# Fitting a nanobody to the helical surface of Xre

How do you cover a surface where oily side chains sit right beside charged ones? That is the problem posed by this mostly helical site on the HTH-type transcriptional regulator Xre, from Eubacteriales. Phenylalanine, methionine and leucine gain from being shielded from water, while glutamate, lysine and glutamine need polar partners if their water is taken away.

Here is the target: MLSTRLTFLRKEQMLTQEELSKKLKITRSAYSHYESGFHEPPISVLVLLADFYDVNTDFLLGRTNIRKPYPK

And here is the starting nanobody: EVQLLESGGGLVQPGGSLRLSCAASGFTFSNYSMSWVRQAPGKGPEWVSGITKDGSTKYYADSVKGRFTISRDNSKNTLYLQMNSLRAEDTAVYYCARYKGRRRSGGGYYRGQGTLVTVSS

Modelled complex:
Amino acid sequence: MLSTRLTFLRKEQMLTQEELSKKLKITRSAYSHYESGFHEPPISVLVLLADFYDVNTDFLLGRTNIRKPYPK
Amino acid sequence: EVQLLESGGGLVQPGGSLRLSCAASGFTFSNYSMSWVRQAPGKGPEWVSGITKDGSTKYYADSVKGRFTISRDNSKNTLYLQMNSLRAEDTAVYYCARYKGRRRSGGGYYRGQGTLVTVSS
Repeated sequence: MLSTRLTFLRKEQMLTQEELSKKLKITRSAYSHYESGFHEPPISVLVLLADFYDVNTDFLLGRTNIRKPYPK
Repeated sequence: EVQLLESGGGLVQPGGSLRLSCAASGFTFSNYSMSWVRQAPGKGPEWVSGITKDGSTKYYADSVKGRFTISRDNSKNTLYLQMNSLRAEDTAVYYCARYKGRRRSGGGYYRGQGTLVTVSS
């Protein structure tokens, strides 16, 4: 589930939601709604999160426990 | 080459204690914040605890707060997790992890092979 994986990754880096939202250049409110599962993010934000954390999108979506990005 | 080696896992009764260690090499340990992560069989990873590079700030998941204590000894390049009052739900493979959050691709994330903790009566 996306919210669980986003929370896991953010806490692993010891970031607050405010710090992370600034790094992503989105509002803290928008990020908070994505992390809680209140809103689903746009695909562009999903890709931004995958790139920021250096993980594949299936990991973010909870479809795999393998986090390594796919080969380019 | 970054290497992380967890140890100290084993079989323990509910209410018991274990101390996990993570030996780090191949990087300047004192420059990195570190985390403990666990993964129960068939489950996704769960963040357990984190510690800043100088050890001044420690973080805990609500599920372990008050029972687990993270620490580090930068002179020995070692990360520790003291686990007290263990419960069956603490059963998992435990990993120490180093993350370098700001770098794109190329291995900003490392963890060891893990050490198994089994809490069973």

Residues are numbered sequentially along each chain, with no antibody numbering scheme. All structures and binding outcomes here are predictions, with no laboratory measurement behind them. At each step, a script mutates the best design so far.

## 1. S33G

We begin in the binder's CDR1, where Ser33 just grazes the target's Met14. S33G removes its side chain, and predicted affinity stays about level. Glycine brushes Met14 just as lightly, which suggests that the hydroxyl contributes little here. We keep the starting design.

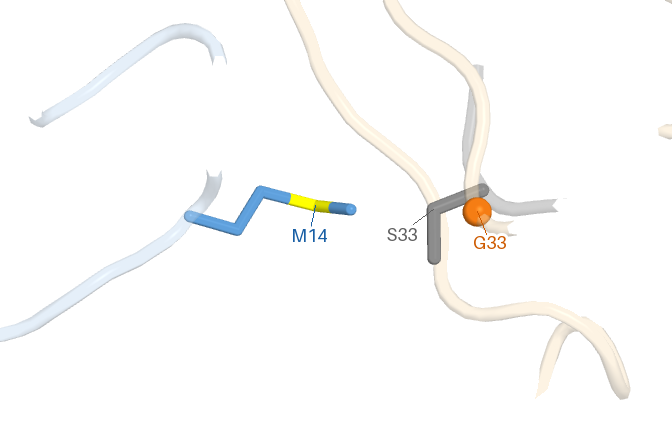
S33G beside the target's Met14, with the old side chain in gray, the new residue in orange and the target in blue. Here and below, any dashes link polar atoms that lie close in one sampled model; a bond that most other predictions lack is treated as absent in the text.

## 2. S35D and R102G

Ser35, in CDR1, hydrogen-bonds to the backbone of the target's Glu12, while Arg102, in CDR3, lies near another positive charge, the target's Lys23. With S35D and R102G together, the nanobody is predicted to bind more weakly, so neither stays.

The variant has no reliable pose to inspect. Aspartate so near a glutamate may be repelled, or glycine may loosen the loop, but we cannot separate the two.

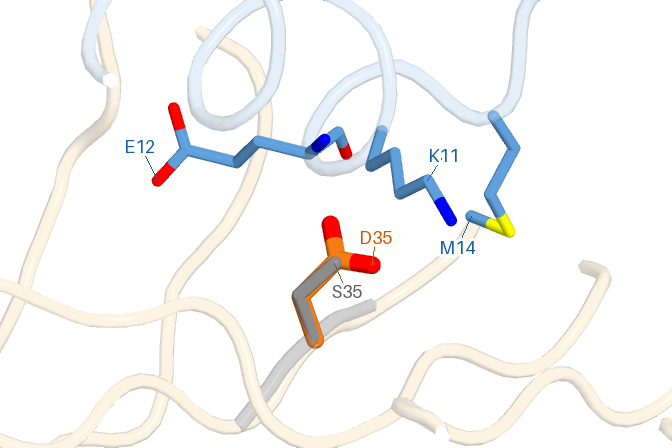
S35D laid onto the earlier design's pose, with the target's Lys11, Glu12 and Met14.

## 3. G106E

G106E adds an acid to CDR3 at Gly106, which has no lasting contact with Xre. The modelled interaction is essentially unchanged, and we leave the mutation behind. The glutamate finds no steady partner either, and probably stays in water.

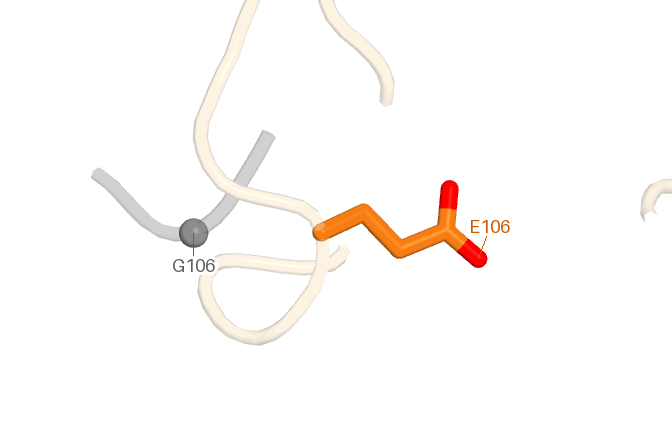
G106E, with no target residue close enough to draw.

## 4. S105G

Next door, Ser105 also lacks a steady contact. S105G comes out about even in the prediction, so serine stays.

The pose does shift. The binder's Ser35, Val37 and Ala97 come to rest against the target's Glu12, while its Tyr109 loses a hydrogen bond to that glutamate. These changes may roughly cancel.

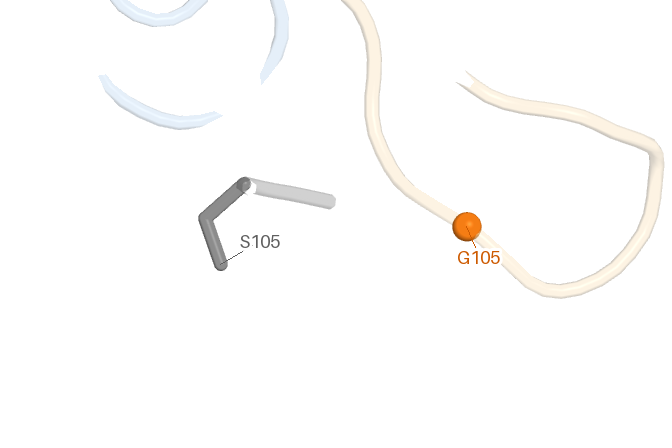
S105G, with the old binder laid onto the new pose and no target residue in range.

## 5. Y109K

Tyr109, in CDR3, hydrogen-bonds to the target's Glu12 and lies against both that residue and the target's Arg67. Y109K exchanges the ring for a flexible, positive chain. Predicted affinity increases, and this becomes the best design so far.

Lys109 itself has no stable contact. Elsewhere, the binder's Val37 and Ala97 settle against Glu12 and its Tyr99 reaches the target's Leu15, although its Trp47 loses packing with the target's Phe8 and Glu12. Perhaps removing the ring lets neighboring residues seat better.

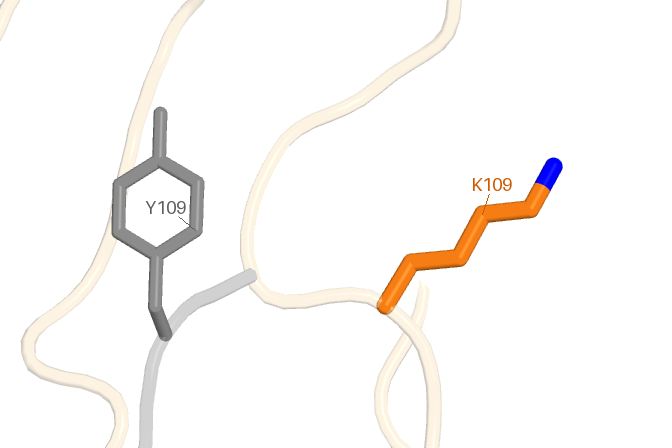
Y109K, with the old binder laid onto the new pose and no target residue near enough to show.

## 6. I51L and K100G

I51L reshapes a CDR2 residue that skims the target's Met14. K100G strips the side chain from CDR3's Lys100, which rests on the target's Gln13 and makes a backbone hydrogen bond to it. The modelled interaction gets much weaker, and the pair is dropped.

No dependable pose emerges. Glycine might cost both packing and backbone order, though this step alone cannot assign the blame.

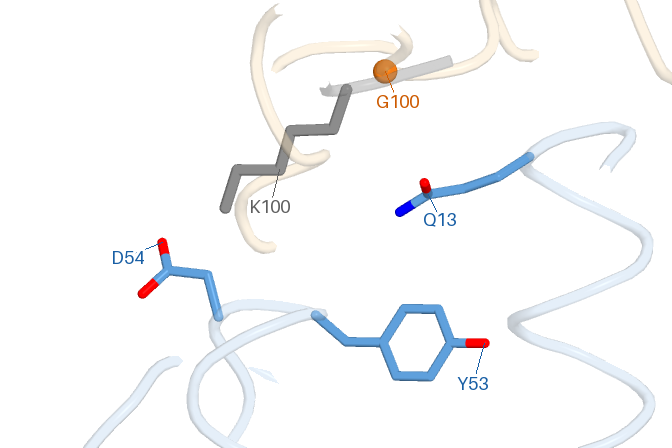
K100G with the target's Gln13, Tyr53 and Asp54.

## 7. S33Y and G101Q

The binder's Ser33 now sits against the target's Met14, while Gly101 in CDR3 has no regular partner. S33Y and G101Q enlarge both, and the variant falls far behind in the prediction. We keep neither.

Its placement on Xre is uncertain. Tyrosine could crowd Met14, or the loop could need glycine's freedom at position 101.

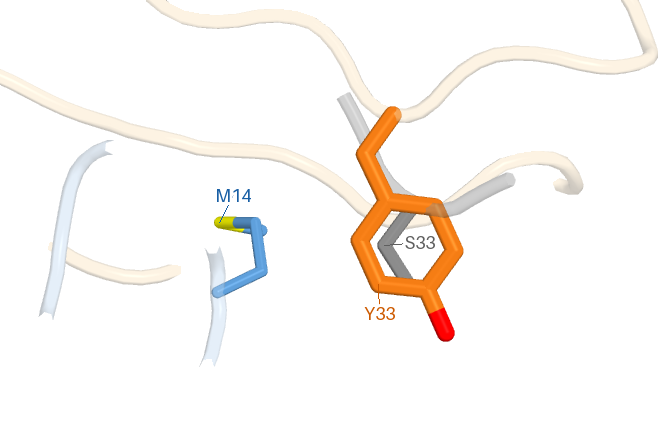
S33Y next to the target's Met14.

## 8. Y99F

Tyr99, in CDR3, touches the target's Gln13, Leu15 and Lys23, and hydrogen-bonds to that lysine. Y99F removes only the hydroxyl. This is predicted to weaken binding, so it is not carried forward.

Phenylalanine retains Gln13 and Leu15 but loses Lys23. The binder's Arg103 also gives up a hydrogen bond to the backbone of the target's Asp51 and a salt bridge to its Asp54, while the binder's Trp47 regains the target's Phe8. Plausibly, a ring here is worth less without its polar anchor.

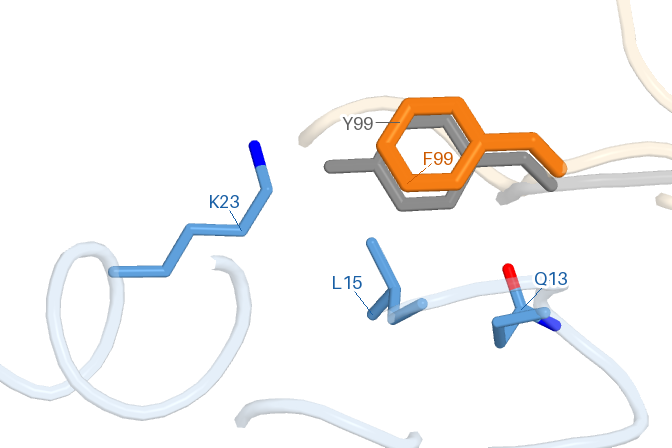
Y99F among the target's Gln13, Leu15 and Lys23.

## 9. K100W

We return to the binder's Lys100, with its packing and backbone hydrogen bond to the target's Gln13. With K100W, predicted affinity decreases, and lysine stays.

Tryptophan preserves both contacts and also reaches the target's Phe52 and Tyr53, but the binder's Arg103 loses its salt bridge to the target's Asp54. The added aromatic contact apparently fails to repay the lost charge or a disturbed loop.

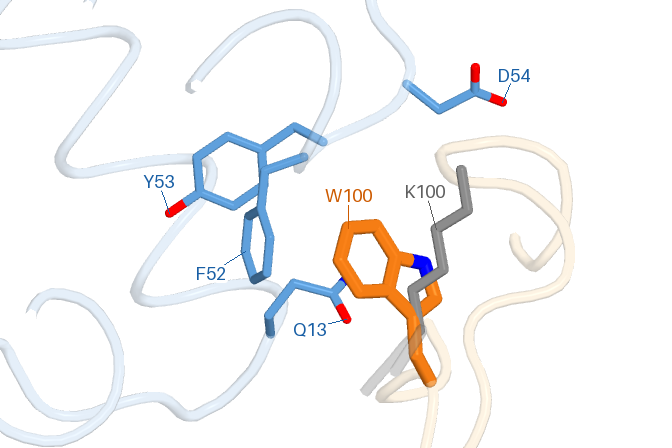
K100W with the target's Gln13, Phe52, Tyr53 and Asp54.

## 10. G50Y and R98N

Gly50 in CDR2 only brushes the target's Met14, and Arg98 in CDR3 does the same to its Gln13. Together, G50Y and R98N are predicted to weaken binding greatly, and both are discarded.

Without a trustworthy pose, we can only speculate. There may be no room for a ring at position 50, or Arg98 may support the shape of CDR3.

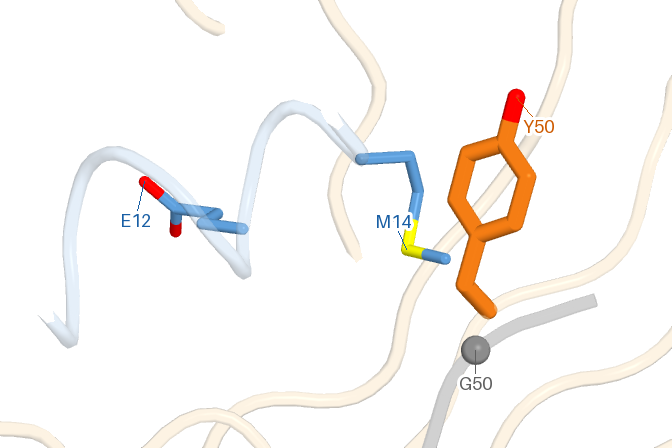
G50Y near the target's Glu12 and Met14.

## 11. Y99A and Y110F

Y99A removes the CDR3 ring that lies against the target's Gln13, Leu15 and Lys23, along with its hydrogen bond to Lys23. Y110F takes the hydroxyl from Tyr110, which has no steady target contact. The pair comes out ahead in the prediction and joins Y109K in the best design so far.

The pose shifts, and Ala99 nestles against the target's Gln13 and Met14. The binder's Trp47 regains the target's Phe8 and hydrogen-bonds to the backbone of its Lys11, while the binder's Lys100 meets Leu15. Phe110 still has no lasting partner.

As with Y99F, the binder's Arg103 loses its links to the target's Asp51 and Asp54, so those cannot be essential. Alanine may allow a seating that either ring prevents, but neither mutation is tested alone.

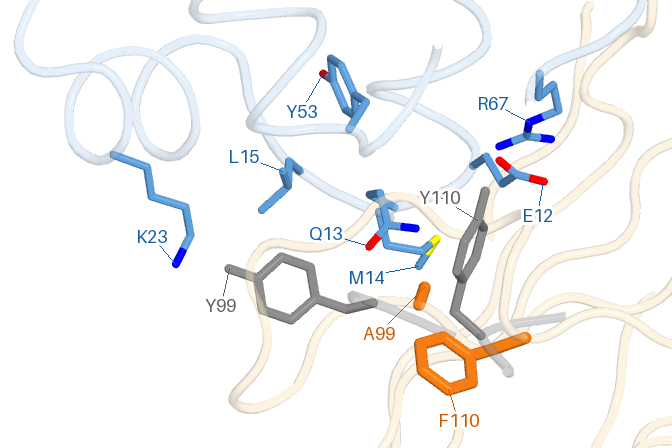
Y99A and Y110F, with target residues including Gln13, Met14, Leu15 and Lys23.

## 12. K109N

In this pose, the binder's Lys109 lies against the target's Asp54 and forms a salt bridge with it. K109N leaves predicted affinity about where it was, and we retain lysine.

Asparagine hydrogen-bonds to the target's Gln13 instead. One polar contact seems to replace another, consistent with the idea that the earlier gain comes from removing tyrosine.

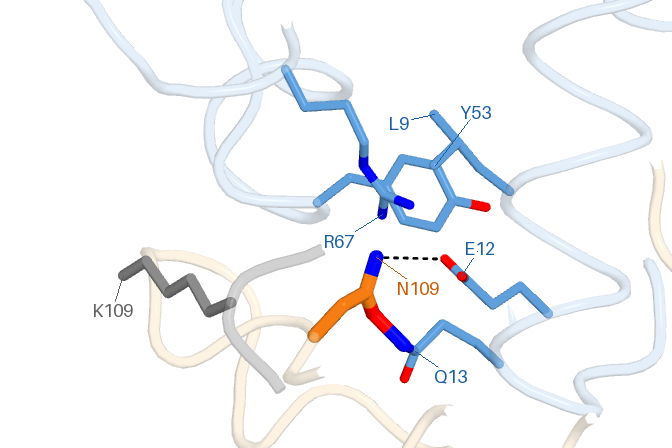
K109N, with the old binder laid onto the new pose, near the target's Leu9, Glu12, Gln13, Tyr53 and Arg67.

## 13. I51L

Now I51L comes alone, at the CDR2 position that skims the target's Met14. The prediction is roughly a tie, so isoleucine stays. Leucine makes the same faint contact. This points toward K100G as the cause of the loss in step 6, although the surrounding design has since changed.

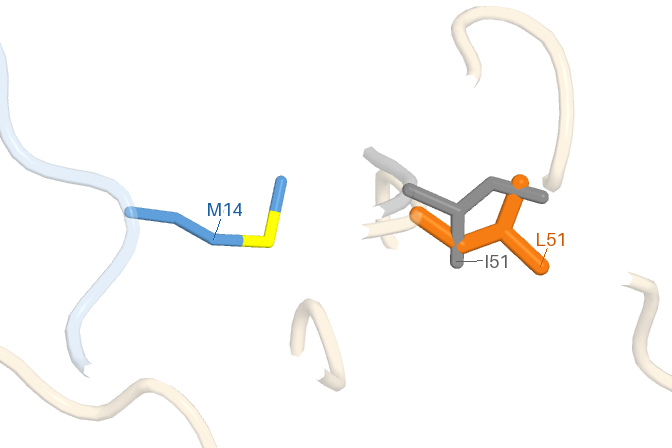
I51L beside the target's Met14.

## 14. S105D

Ser105 in CDR3 now grazes the target's Phe52. S105D makes it acidic, with no clear effect on predicted binding, and is set aside.

Aspartate has no steady target contact, and the binder's Lys109 loses its packing and salt bridge with the target's Asp54. Again, that bridge looks dispensable.

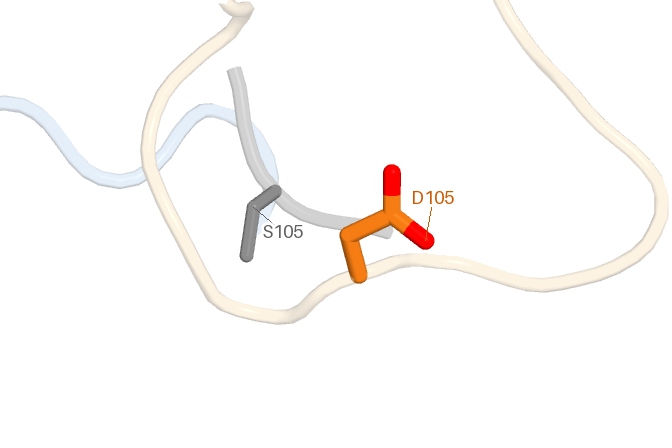
S105D, with the old binder laid onto the new pose and no target residue close by.

## 15. R104Y

Arg104, also in CDR3, is in marginal contact with the target's Lys23. The R104Y variant is predicted to bind about as tightly, so arginine remains.

Tyrosine leans on Lys23, while the binder's Lys109 trades packing against the target's Asp54 for its Arg67. These adjustments seem to offer little net benefit.

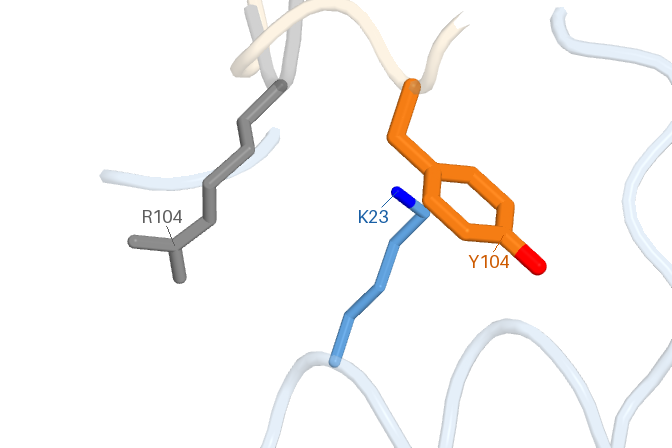
R104Y beside the target's Lys23, with the old binder laid onto the new pose.

## 16. S33W and G50L

Ser33 in CDR1 rests on the target's Met14, and Gly50 in CDR2 lightly touches it. S33W and G50L add hydrophobic bulk at both positions. Predicted affinity decreases sharply, and neither is kept.

No convincing pose is found. Methionine generally welcomes oily neighbors, so lack of room is a likely explanation, though either mutation could be responsible.

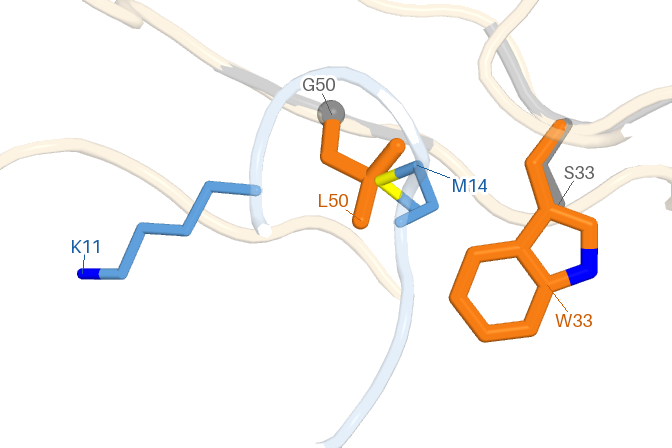
S33W and G50L laid onto the earlier design's pose, with the target's Lys11 and Met14.

## What Xre asks of a binder

The best design overall carries Y99A, Y109K and Y110F. It is predicted to bind far more tightly than the starting nanobody, with moderate confidence in the modelled interface.

Here is its sequence: EVQLLESGGGLVQPGGSLRLSCAASGFTFSNYSMSWVRQAPGKGPEWVSGITKDGSTKYYADSVKGRFTISRDNSKNTLYLQMNSLRAEDTAVYYCARAKGRRRSGGGKFRGQGTLVTVSS

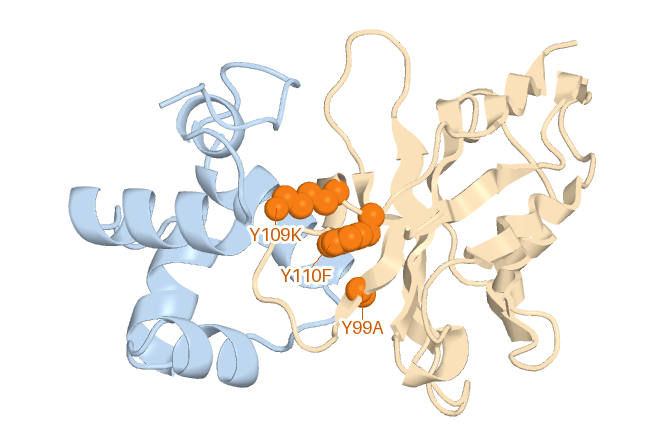
The final complex, with Xre in pale blue, the nanobody in pale orange and the side chains changed by Y99A, Y109K and Y110F as orange spheres.

The favored model covers the target's Phe8 with hydrophobic framework residues, Val37, Pro45 and Trp47, and the proline also meets the target's Phe59. The binder's Ser35 and Trp47 hydrogen-bond to the target's backbone at Glu12 and Lys11, and its Ser33 and Tyr59 rest on the target's Met14. The framework residues and Tyr59 are never varied, so their importance is inferred from structure alone.

In CDR3, the predictions favor a small alanine at 99, tested only alongside Phe110, and lysine or asparagine over tyrosine at 109. At 100 they favor lysine, which finally pairs its backbone with that of the target's Gln13, lies along the target's Leu15 and forms a salt bridge with the target's Glu19. Binder positions 104 to 106 tolerate the changes tried.

The predictions argue against phenylalanine at binder position 99, and against tryptophan and probably glycine at 100. More tentatively, because the evidence comes from paired mutations, they favor avoiding an acid at 35 and keeping 33 and 50 small, leaving room for the target's Met14.